# An antibody Fv against an Agromyces response regulator

A tryptophan on a helix near the end of the target chain is the landmark of this site, which also takes in other helical stretches and a short loop. The target is a response regulator transcription factor from Agromyces, possibly just one domain of it, and the binder is an antibody Fv.

Target sequence: MRLLLQPQPQPQTERTEFDWIDARVPDLAALSVGETTVLRALATGSSNTAIATALCVSERTVESHVRSIFVKLGLLQCADENRRVIAAVVWTRSAA

Starting antibody: VH: QITLKESGPTLVKPTQTLTLTCTVSGFSLTSYTVHWIRQPPGKALEWLGVINVHGSKDYNAAFMSRLTITKDNSKNQVVLTMNNMDPVDTATYYCARTKHPFTFFDYWGQGTLVTVSS VL: DIQMTQSPSSLSASVGDRVTITCKASQDVSKYLAWYQQKPGKAPKLLIYDASTRHTGVPDRFSGSGYGTDFTFTISSLQPEDIATYFCQQILYPPATFGQGTKLEIK

Backbone model:
């Protein structure tokens, strides 16, 4: 897993990237069942195509869920290439 | 502390509508998700559906045409309604909770046997 | 729907025996597999989640392993109170689906 994280939005705060990610864990409650399912699948490394096949939905539907996950977890400020990894890490760290 | 309890009729005639209530205690329906699962006698458990903390629903496609799940957060109740009951719907019905919208079921109700017969 | 196939469907063993039950998923479910114990007339009780993590209060003799499609549940030293039906469940893709169960009896 690649942990290239965006800078924290509060530069006066001495937080690690994991502290910032852990602050996202409560936001998981805002996800729908469909979004939770998609997030859990992408956290296993599944592609949007594989997720769409497993759920019997279109790739466009999966892409819509992924975008909504990014919005609800506050990841739109992050670089596009990091968002999916960060979302997966948020889910993985929620297991406690 | 944490409890879920299913209540409702134990005998239903074919074609009638089943209504079951899951009453929860020790946690809030604004924080945890409640599912309905059933177990026909001698058979595997079947997931029926879920209502999340914000009220959106997801149903097993096999039952979705006749299944409705609702909740009342202030009464700590989640209600299953299943139309057009048939003898094959005879089962023990459980409610169970998950911390996130779709994860493992950490607490289950004791279940209620519903028999569908003439 | 993802099919969960358990083996064996039933077994008899003596107190102290090592018991192994397997579960196969019809498609990759990663680590998202749980094991439950169900005693007659009772609700299921969660034993193992995420394939190998014991739920709080579950004795050390219960363990799980596997990833993807092939999963194993083990009781290292069978106790008299372990008489139950055990079943697996995938919880990655809806609908959540369950194995048919393995009925465990003591000789």
């Amino acid at each position: 897993m690649r942990l290239l994280l965006q800078p924290q939005p509060q530069p006066q705060t001495e937080r690690t990237e994991f502290d910032w990610i852990d602050a996202r864990v409560p936001d998981l409650a805002a996800l729908s069942v469909g979004e939770t399912t998609v997030l859990r699948a992408l956290a296993t490394g599944s592609s949007n195509t594989a997720i769409a096949t497993a759920l019997c939905v279109s790739e466009r539907t999966v892409e819509s869920h992924v975008r909504s996950i990014f919005v609800k977890l506050g990841l739109l400020q992050c670089a596009d290439e990091n968002r999916r990894v960060i979302a997966a890490v948020v889910w993985t760290r929620s297991a406690a | 502390q944490i409890t879920l309890k299913e209540s409702g009729p134990t005998l239903v005639k074919p074609t009638q509508t089943l209504t079951l209530t899951c009453t929860v205690s020790g946690f809030s329906l604004t924080s945890y998700t409640v599912h309905w699962i059933r177990q026909p006698p001698g058979k595997a458990l079947e997931w029926l559906g879920v209502i999340n903390v914000h009220g959106s629903k997801d149903y097993n496609a096999a039952f979705m045409s006749r299944l409705t799940i609702t909740k009342d957060n202030s009464k700590n109740q989640v209600v299953l309604t299943m139309n057009n009951m048939d003898p094959v719907d005879t089962a023990t019905y459980y409610c169970a909770r998950t911390k996130h919208p779709f994860t493992f079921f950490d607490y289950w109700g004791q279940g209620t046997l519903v028999t569908v017969s003439s | 729907d993802i099919q969960m196939t358990q083996s064996p469907s039933s077994l008899s063993a003596s107190v102290g025996d090592r018991v192994t039950i397997t579960c196969k998923a019809s498609q990759d479910v990663s680590k998202y597999l749980a094991w439950y114990q169900q005693k007659p007339g009772k609700a299921p009780k969660l034993l193992i989640y995420d394939a190998s993590t014991r739920h709080t209060g579950v004795p050390d003799r219960f363990s799980g392993s596997g990833y993807g499609t092939d999963f194993t549940f083990t009781i290292s030293s069978l106790q008299p109170e372990d008489i139950a039906t055990y079943f697996c469940q995938q919880i990655l893709y809806p609908p959540a689906t369950f194995g048919q169960g393995t009925k465990l009896e003591i000789k």

Nothing here is measured: the structures are computed, and every statement about binding is inferred from them. Residues are numbered sequentially along each chain, not by an antibody convention.

At the start, that tryptophan, target Trp91, touches heavy-chain His100 and Thr103 and forms a hydrogen bond with light-chain Tyr32. Heavy-chain CDR-H2 meets target Ala29, Ala30 and Val33, while light-chain CDR-L3 covers target Thr37, Arg40, Ala41, Ala54 and Leu55. Each mutant is built from and compared with the incumbent, the best design so far.

## The heavy chain at target Val33 and Trp91

Heavy-chain V50W, in CDR-H2, ranks worse than the starting design and is dropped. The valine rests against target Val33, a pairing of small hydrophobic side chains. With tryptophan, the antibody cannot be placed reliably on the target, so there are no new contacts to read. The indole ring may simply be too large for the space.

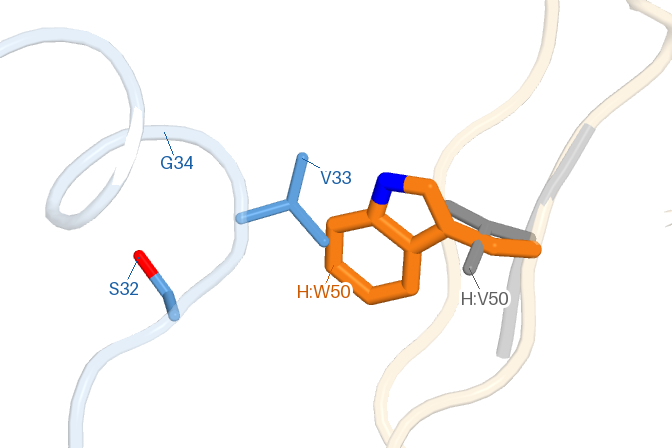
Heavy-chain V50W laid onto the earlier pose, with the old side chain gray, the new one orange, and target Ser32, Val33 and Gly34 blue. Throughout, dashed lines are the polar contacts of just the one model drawn; the text goes by what most predictions agree on, which may be fewer bonds.

Heavy-chain P101L, in CDR-H3, is predicted to boost binding, and this mutant becomes the incumbent. Proline only grazes target Leu28, Leu31, Ser32, Val33 and Thr36, whereas leucine settles against target Leu28 and Trp91. Its longer nonpolar side chain probably covers this hydrophobic patch better.

The effects spread. Heavy-chain Asn52, His54 and Ser56 gain contact with target Val33, Ala29 and Ser32, respectively. Meanwhile, heavy-chain Phe102 loses its contact with target Val33 and its backbone hydrogen bond to Arg40, and heavy-chain Thr103 leaves target Trp91.

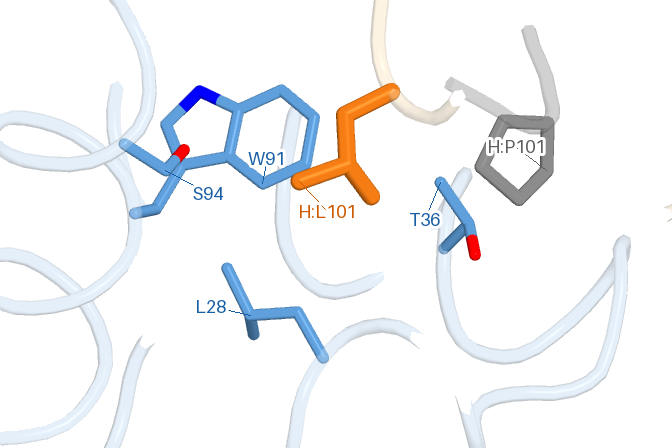
Heavy-chain P101L, with the old binder laid onto the new pose, beside target Leu28, Thr36, Trp91 and Ser94.

## CDR-L3 along the target helices

With light-chain I91A, predicted binding is improved, and the substitution is carried forward. Both residues hydrogen-bond to target Arg40 through their backbone, so that bond does not need isoleucine's bulk. Light-chain Leu92 gains its own backbone bond to target Arg40, and heavy-chain Phe102 reaches target Ala95. In exchange, heavy-chain His100 loses its packing and hydrogen bond with target Ala29, and heavy-chain Thr103 eases away from target Arg40. The smaller side chain may act indirectly, by letting nearby loops settle.

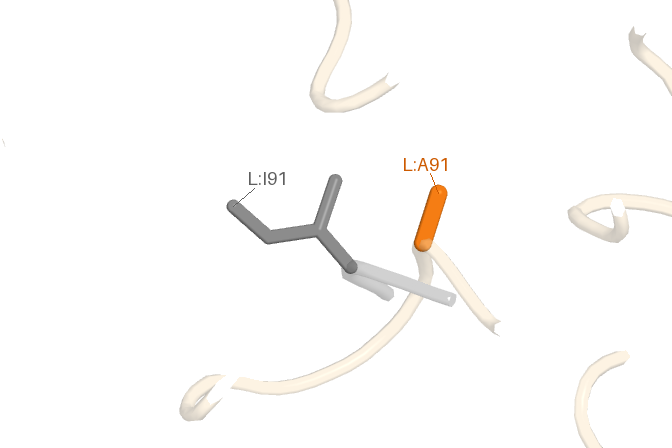
Light-chain I91A, with no target residue close enough to be drawn.

Light-chain P94I is expected to hurt, so proline stays. Its ring lies against target Thr37 and Leu55, while isoleucine merely brushes these and target Val33 and Gly34. A new contact between light-chain Gln27 and target Ala54 does not compensate. Proline restricts the backbone and may hold the loop in a shape that isoleucine cannot maintain.

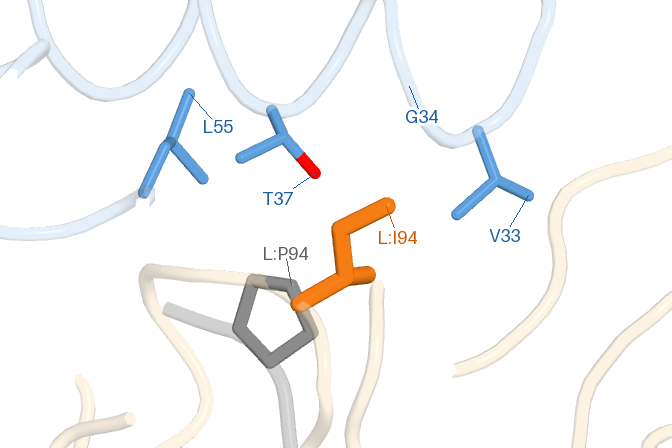
Light-chain P94I near target Val33, Gly34, Thr37 and Leu55.

## Side chains facing target Val33 and Arg40

Heavy-chain D58Y, in CDR-H2, ranks far worse and is discarded. The aspartate sits against target Val33, and the tyrosine mutant yields no dependable model of the complex. Crowding by the aromatic ring is a plausible cause.

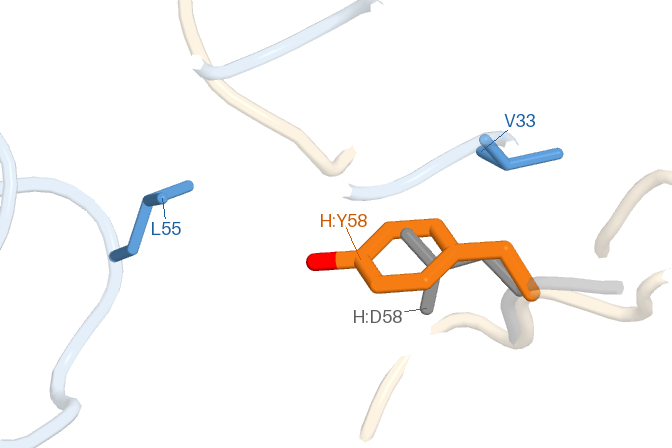
Heavy-chain D58Y laid onto the earlier pose, with target Val33 and Leu55.

Predicted binding is far weaker with light-chain Y32R, in CDR-L1, and the incumbent stands. Tyrosine links separate parts of the site, leaning on target Arg40 while hydrogen-bonding to target Trp91. The mutant has no trustworthy placement. Arginine removes the ring and would bring a positive charge close to target Arg40, either of which could account for the loss.

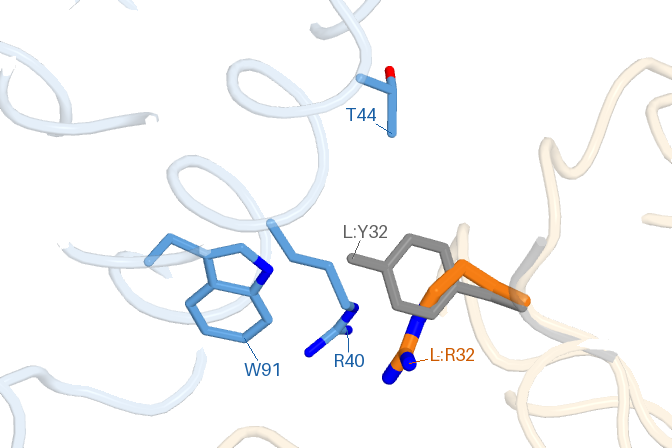
Light-chain Y32R laid onto the earlier pose, with target Arg40, Thr44 and Trp91.

## CDR-H2 and the CDR3 loops

Heavy-chain H54R, G55D and F102N together rank better, and all three pass into the new incumbent. In CDR-H2, arginine keeps histidine's contact with target Ala30 but gives up its hydrogen bonds to the backbone of target Ala30 and Leu31. Heavy-chain position 55 has no lasting target contact before or after. In CDR-H3, asparagine loses phenylalanine's contact with target Ala95, and elsewhere light-chain Ala91 loses its backbone bond to target Arg40. These contacts do not explain the improvement, and no single substitution can take the credit.

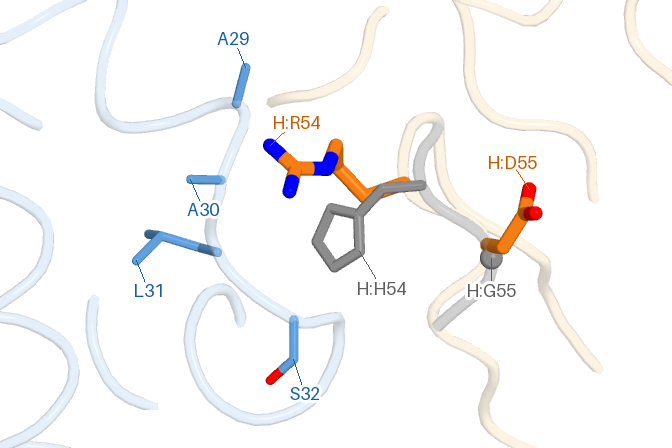
Heavy-chain H54R and G55D beside target Ala29, Ala30, Leu31 and Ser32.

Combining heavy-chain N52Y, S56M and L101R is predicted to diminish binding sharply, and none is kept. In the incumbent, heavy-chain Asn52 hydrogen-bonds to the backbone of target Leu31 and touches Val33. Heavy-chain Ser56 touches target Ser32 and bonds to the backbone of Val33, while heavy-chain Leu101 covers target Leu28 and Trp91. The mutant cannot be positioned with confidence. Replacing small hydrogen-bonding groups, or putting a charge on a hydrophobic patch, could each be responsible.

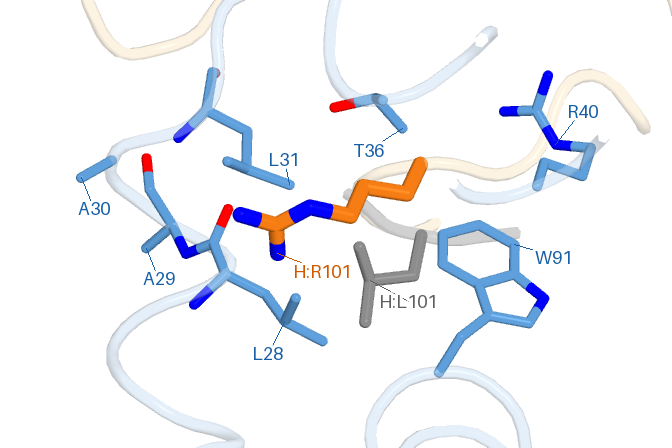
Heavy-chain L101R laid onto the earlier pose, among target residues including Leu28, Thr36, Arg40 and Trp91.

Heavy-chain R54S and T103D with light-chain L92Y also rank far worse and are set aside. Beforehand, heavy-chain Arg54 meets target Ala30 and heavy-chain Thr103 skims target Arg40. Light-chain Leu92 fits against target Arg40 and Ala41, with a backbone hydrogen bond to the arginine. No reliable complex emerges for the mutant. Tyrosine might be too bulky beside the helix, but its effect cannot be separated from the others.

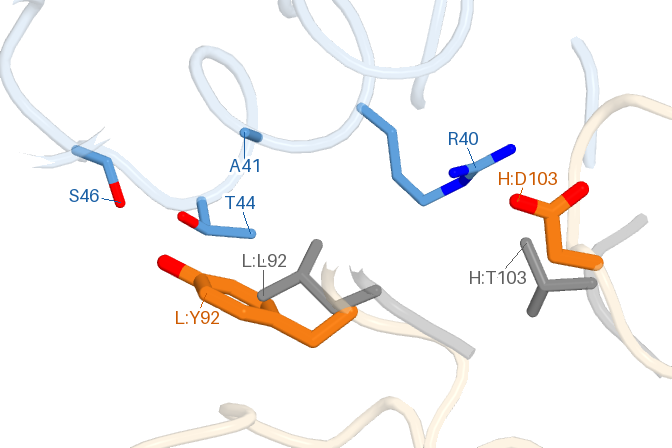
Light-chain L92Y and heavy-chain T103D laid onto the earlier pose, with target Arg40, Ala41, Thr44 and Ser46.

## The target stretch from Leu28 to Val33

Heavy-chain D58G leaves predicted binding greatly reduced, so aspartate remains. Lacking a side chain, glycine hardly reaches target Val33. The antibody shifts on the target, and light-chain Pro94 loses contact with target Leu55. Since tyrosine also fares badly here, this position seems to need some bulk, though not too much.

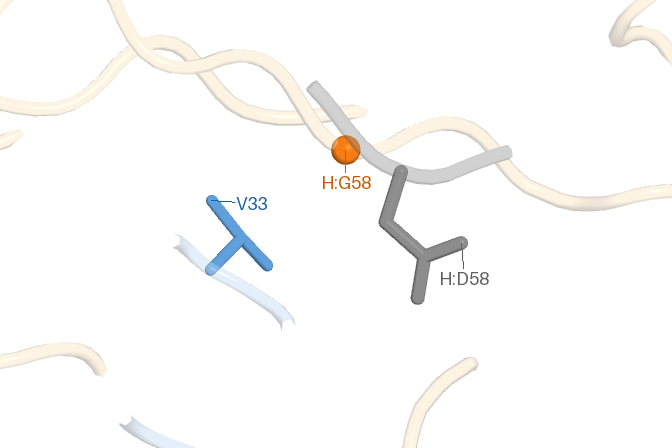
Heavy-chain D58G beside target Val33.

The mutant carrying heavy-chain S56K, L101F and T103V is expected to hurt binding severely and is not retained. It alters the serine that holds target Ser32 and Val33, the leucine on target Leu28 and Trp91, and the threonine at the edge of target Arg40. Its placement is too uncertain to give contacts. The larger lysine or phenylalanine may fit poorly, though neither is tested alone.

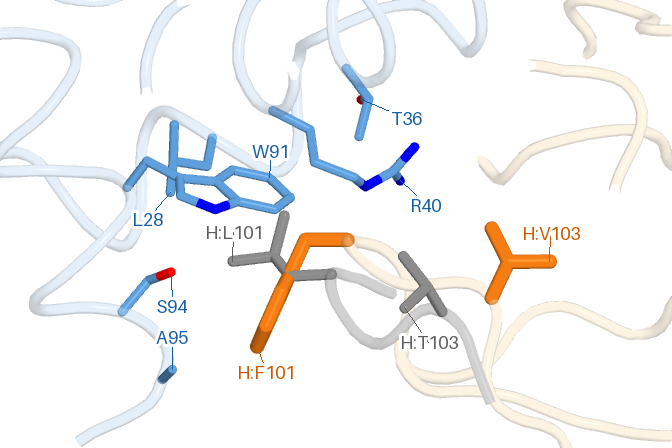
Heavy-chain L101F and T103V laid onto the earlier pose, with target residues including Leu28, Arg40 and Trp91.

With heavy-chain R54Q, L101H and T103V, predicted binding is essentially unchanged, and the incumbent stays. Glutamine keeps the contact with target Ala30 and adds a hydrogen bond to the backbone of Ala29. Histidine holds on to target Trp91 but loses Leu28, and valine, like threonine, only grazes target Arg40. Gains and losses may cancel. T103V is tolerated in this setting, which suggests that it is not the sole cause of the previous result.

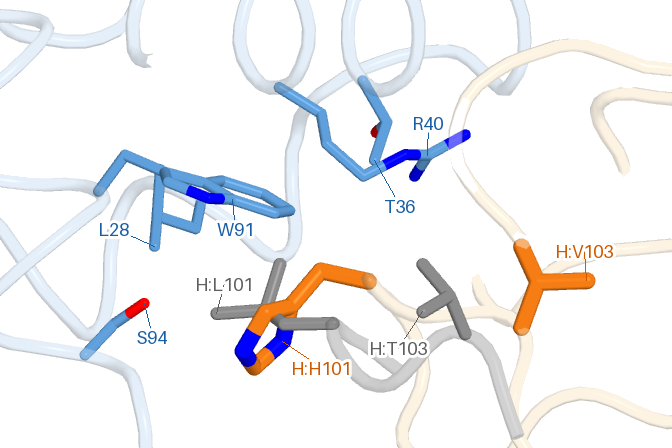
Heavy-chain L101H and T103V near target Leu28, Thr36, Arg40, Trp91 and Ser94.

Heavy-chain S56N ranks worse and is not adopted. Asparagine still touches target Ser32, but serine's hydrogen bond to the backbone of target Val33 disappears. Hydrogen bonds depend on distance and angle, so the longer amide probably cannot stand in for the short hydroxyl.

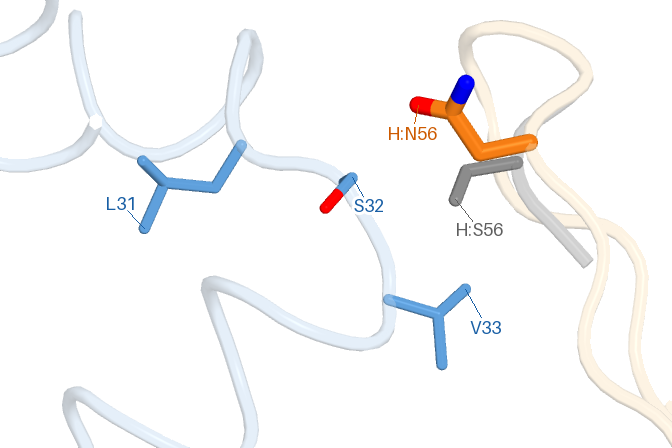
Heavy-chain S56N beside target Leu31, Ser32 and Val33.

Heavy-chain D58P is predicted to diminish binding greatly and is rejected. Where aspartate meets target Val33, proline leaves no convincing arrangement of the complex. Its constrained backbone and missing amide hydrogen may distort this part of CDR-H2.

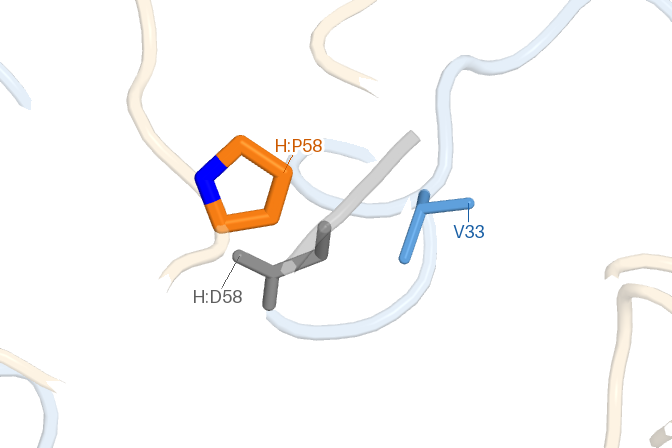
Heavy-chain D58P next to target Val33.

For heavy-chain D58M, predicted binding is weaker, and aspartate is again retained. Methionine preserves the contact with target Val33, which may be why it costs less than tyrosine, glycine or proline. The contacts do not reveal why aspartate still comes out ahead.

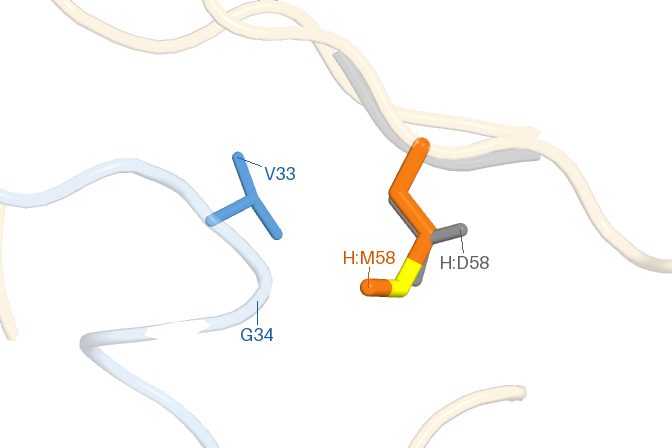
Heavy-chain D58M with target Val33 and Gly34.

## The interface as a whole

The best design carries heavy-chain H54R, G55D, P101L and F102N with light-chain I91A. It ranks far better than the start, and its interface is predicted with confidence.

Final antibody: VH: QITLKESGPTLVKPTQTLTLTCTVSGFSLTSYTVHWIRQPPGKALEWLGVINVRDSKDYNAAFMSRLTITKDNSKNQVVLTMNNMDPVDTATYYCARTKHLNTFFDYWGQGTLVTVSS VL: DIQMTQSPSSLSASVGDRVTITCKASQDVSKYLAWYQQKPGKAPKLLIYDASTRHTGVPDRFSGSGYGTDFTFTISSLQPEDIATYFCQQALYPPATFGQGTKLEIK

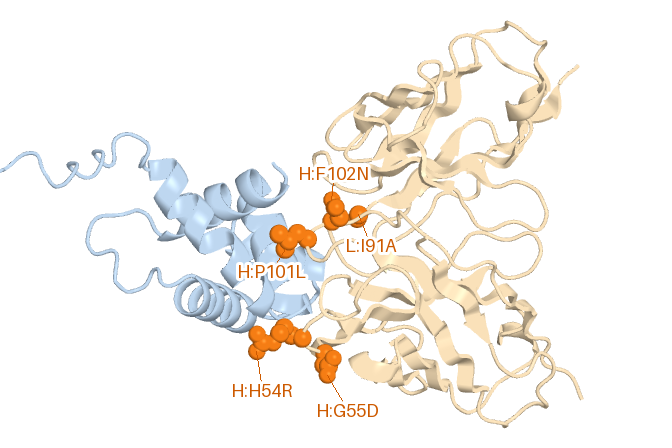
The final complex, with the target pale blue, the binder pale orange, and side chains that differ from the start as orange spheres.

On the heavy chain, the predictions favor compact side chains around target Val33: valine at 50, aspartate at 58, and asparagine at 52 and serine at 56 to hydrogen-bond with the target backbone. They favor leucine over proline at heavy-chain 101, where it spans target Leu28 and Trp91, next to heavy-chain His100 and its bond to the Leu28 backbone. Histidine at 101 is tolerated in one combination, and heavy-chain positions 54 and 103 also allow some variation.

On the light chain, they favor tyrosine at 32 to bridge target Arg40 and Trp91, a small alanine at 91, and Leu92, Tyr93 and Pro94 lying along the target helices. They argue against tryptophan at heavy-chain 50, lengthening heavy-chain Ser56, replacing heavy-chain Asp58 or light-chain Pro94, and putting arginine at light-chain 32, beside the target's own Arg40.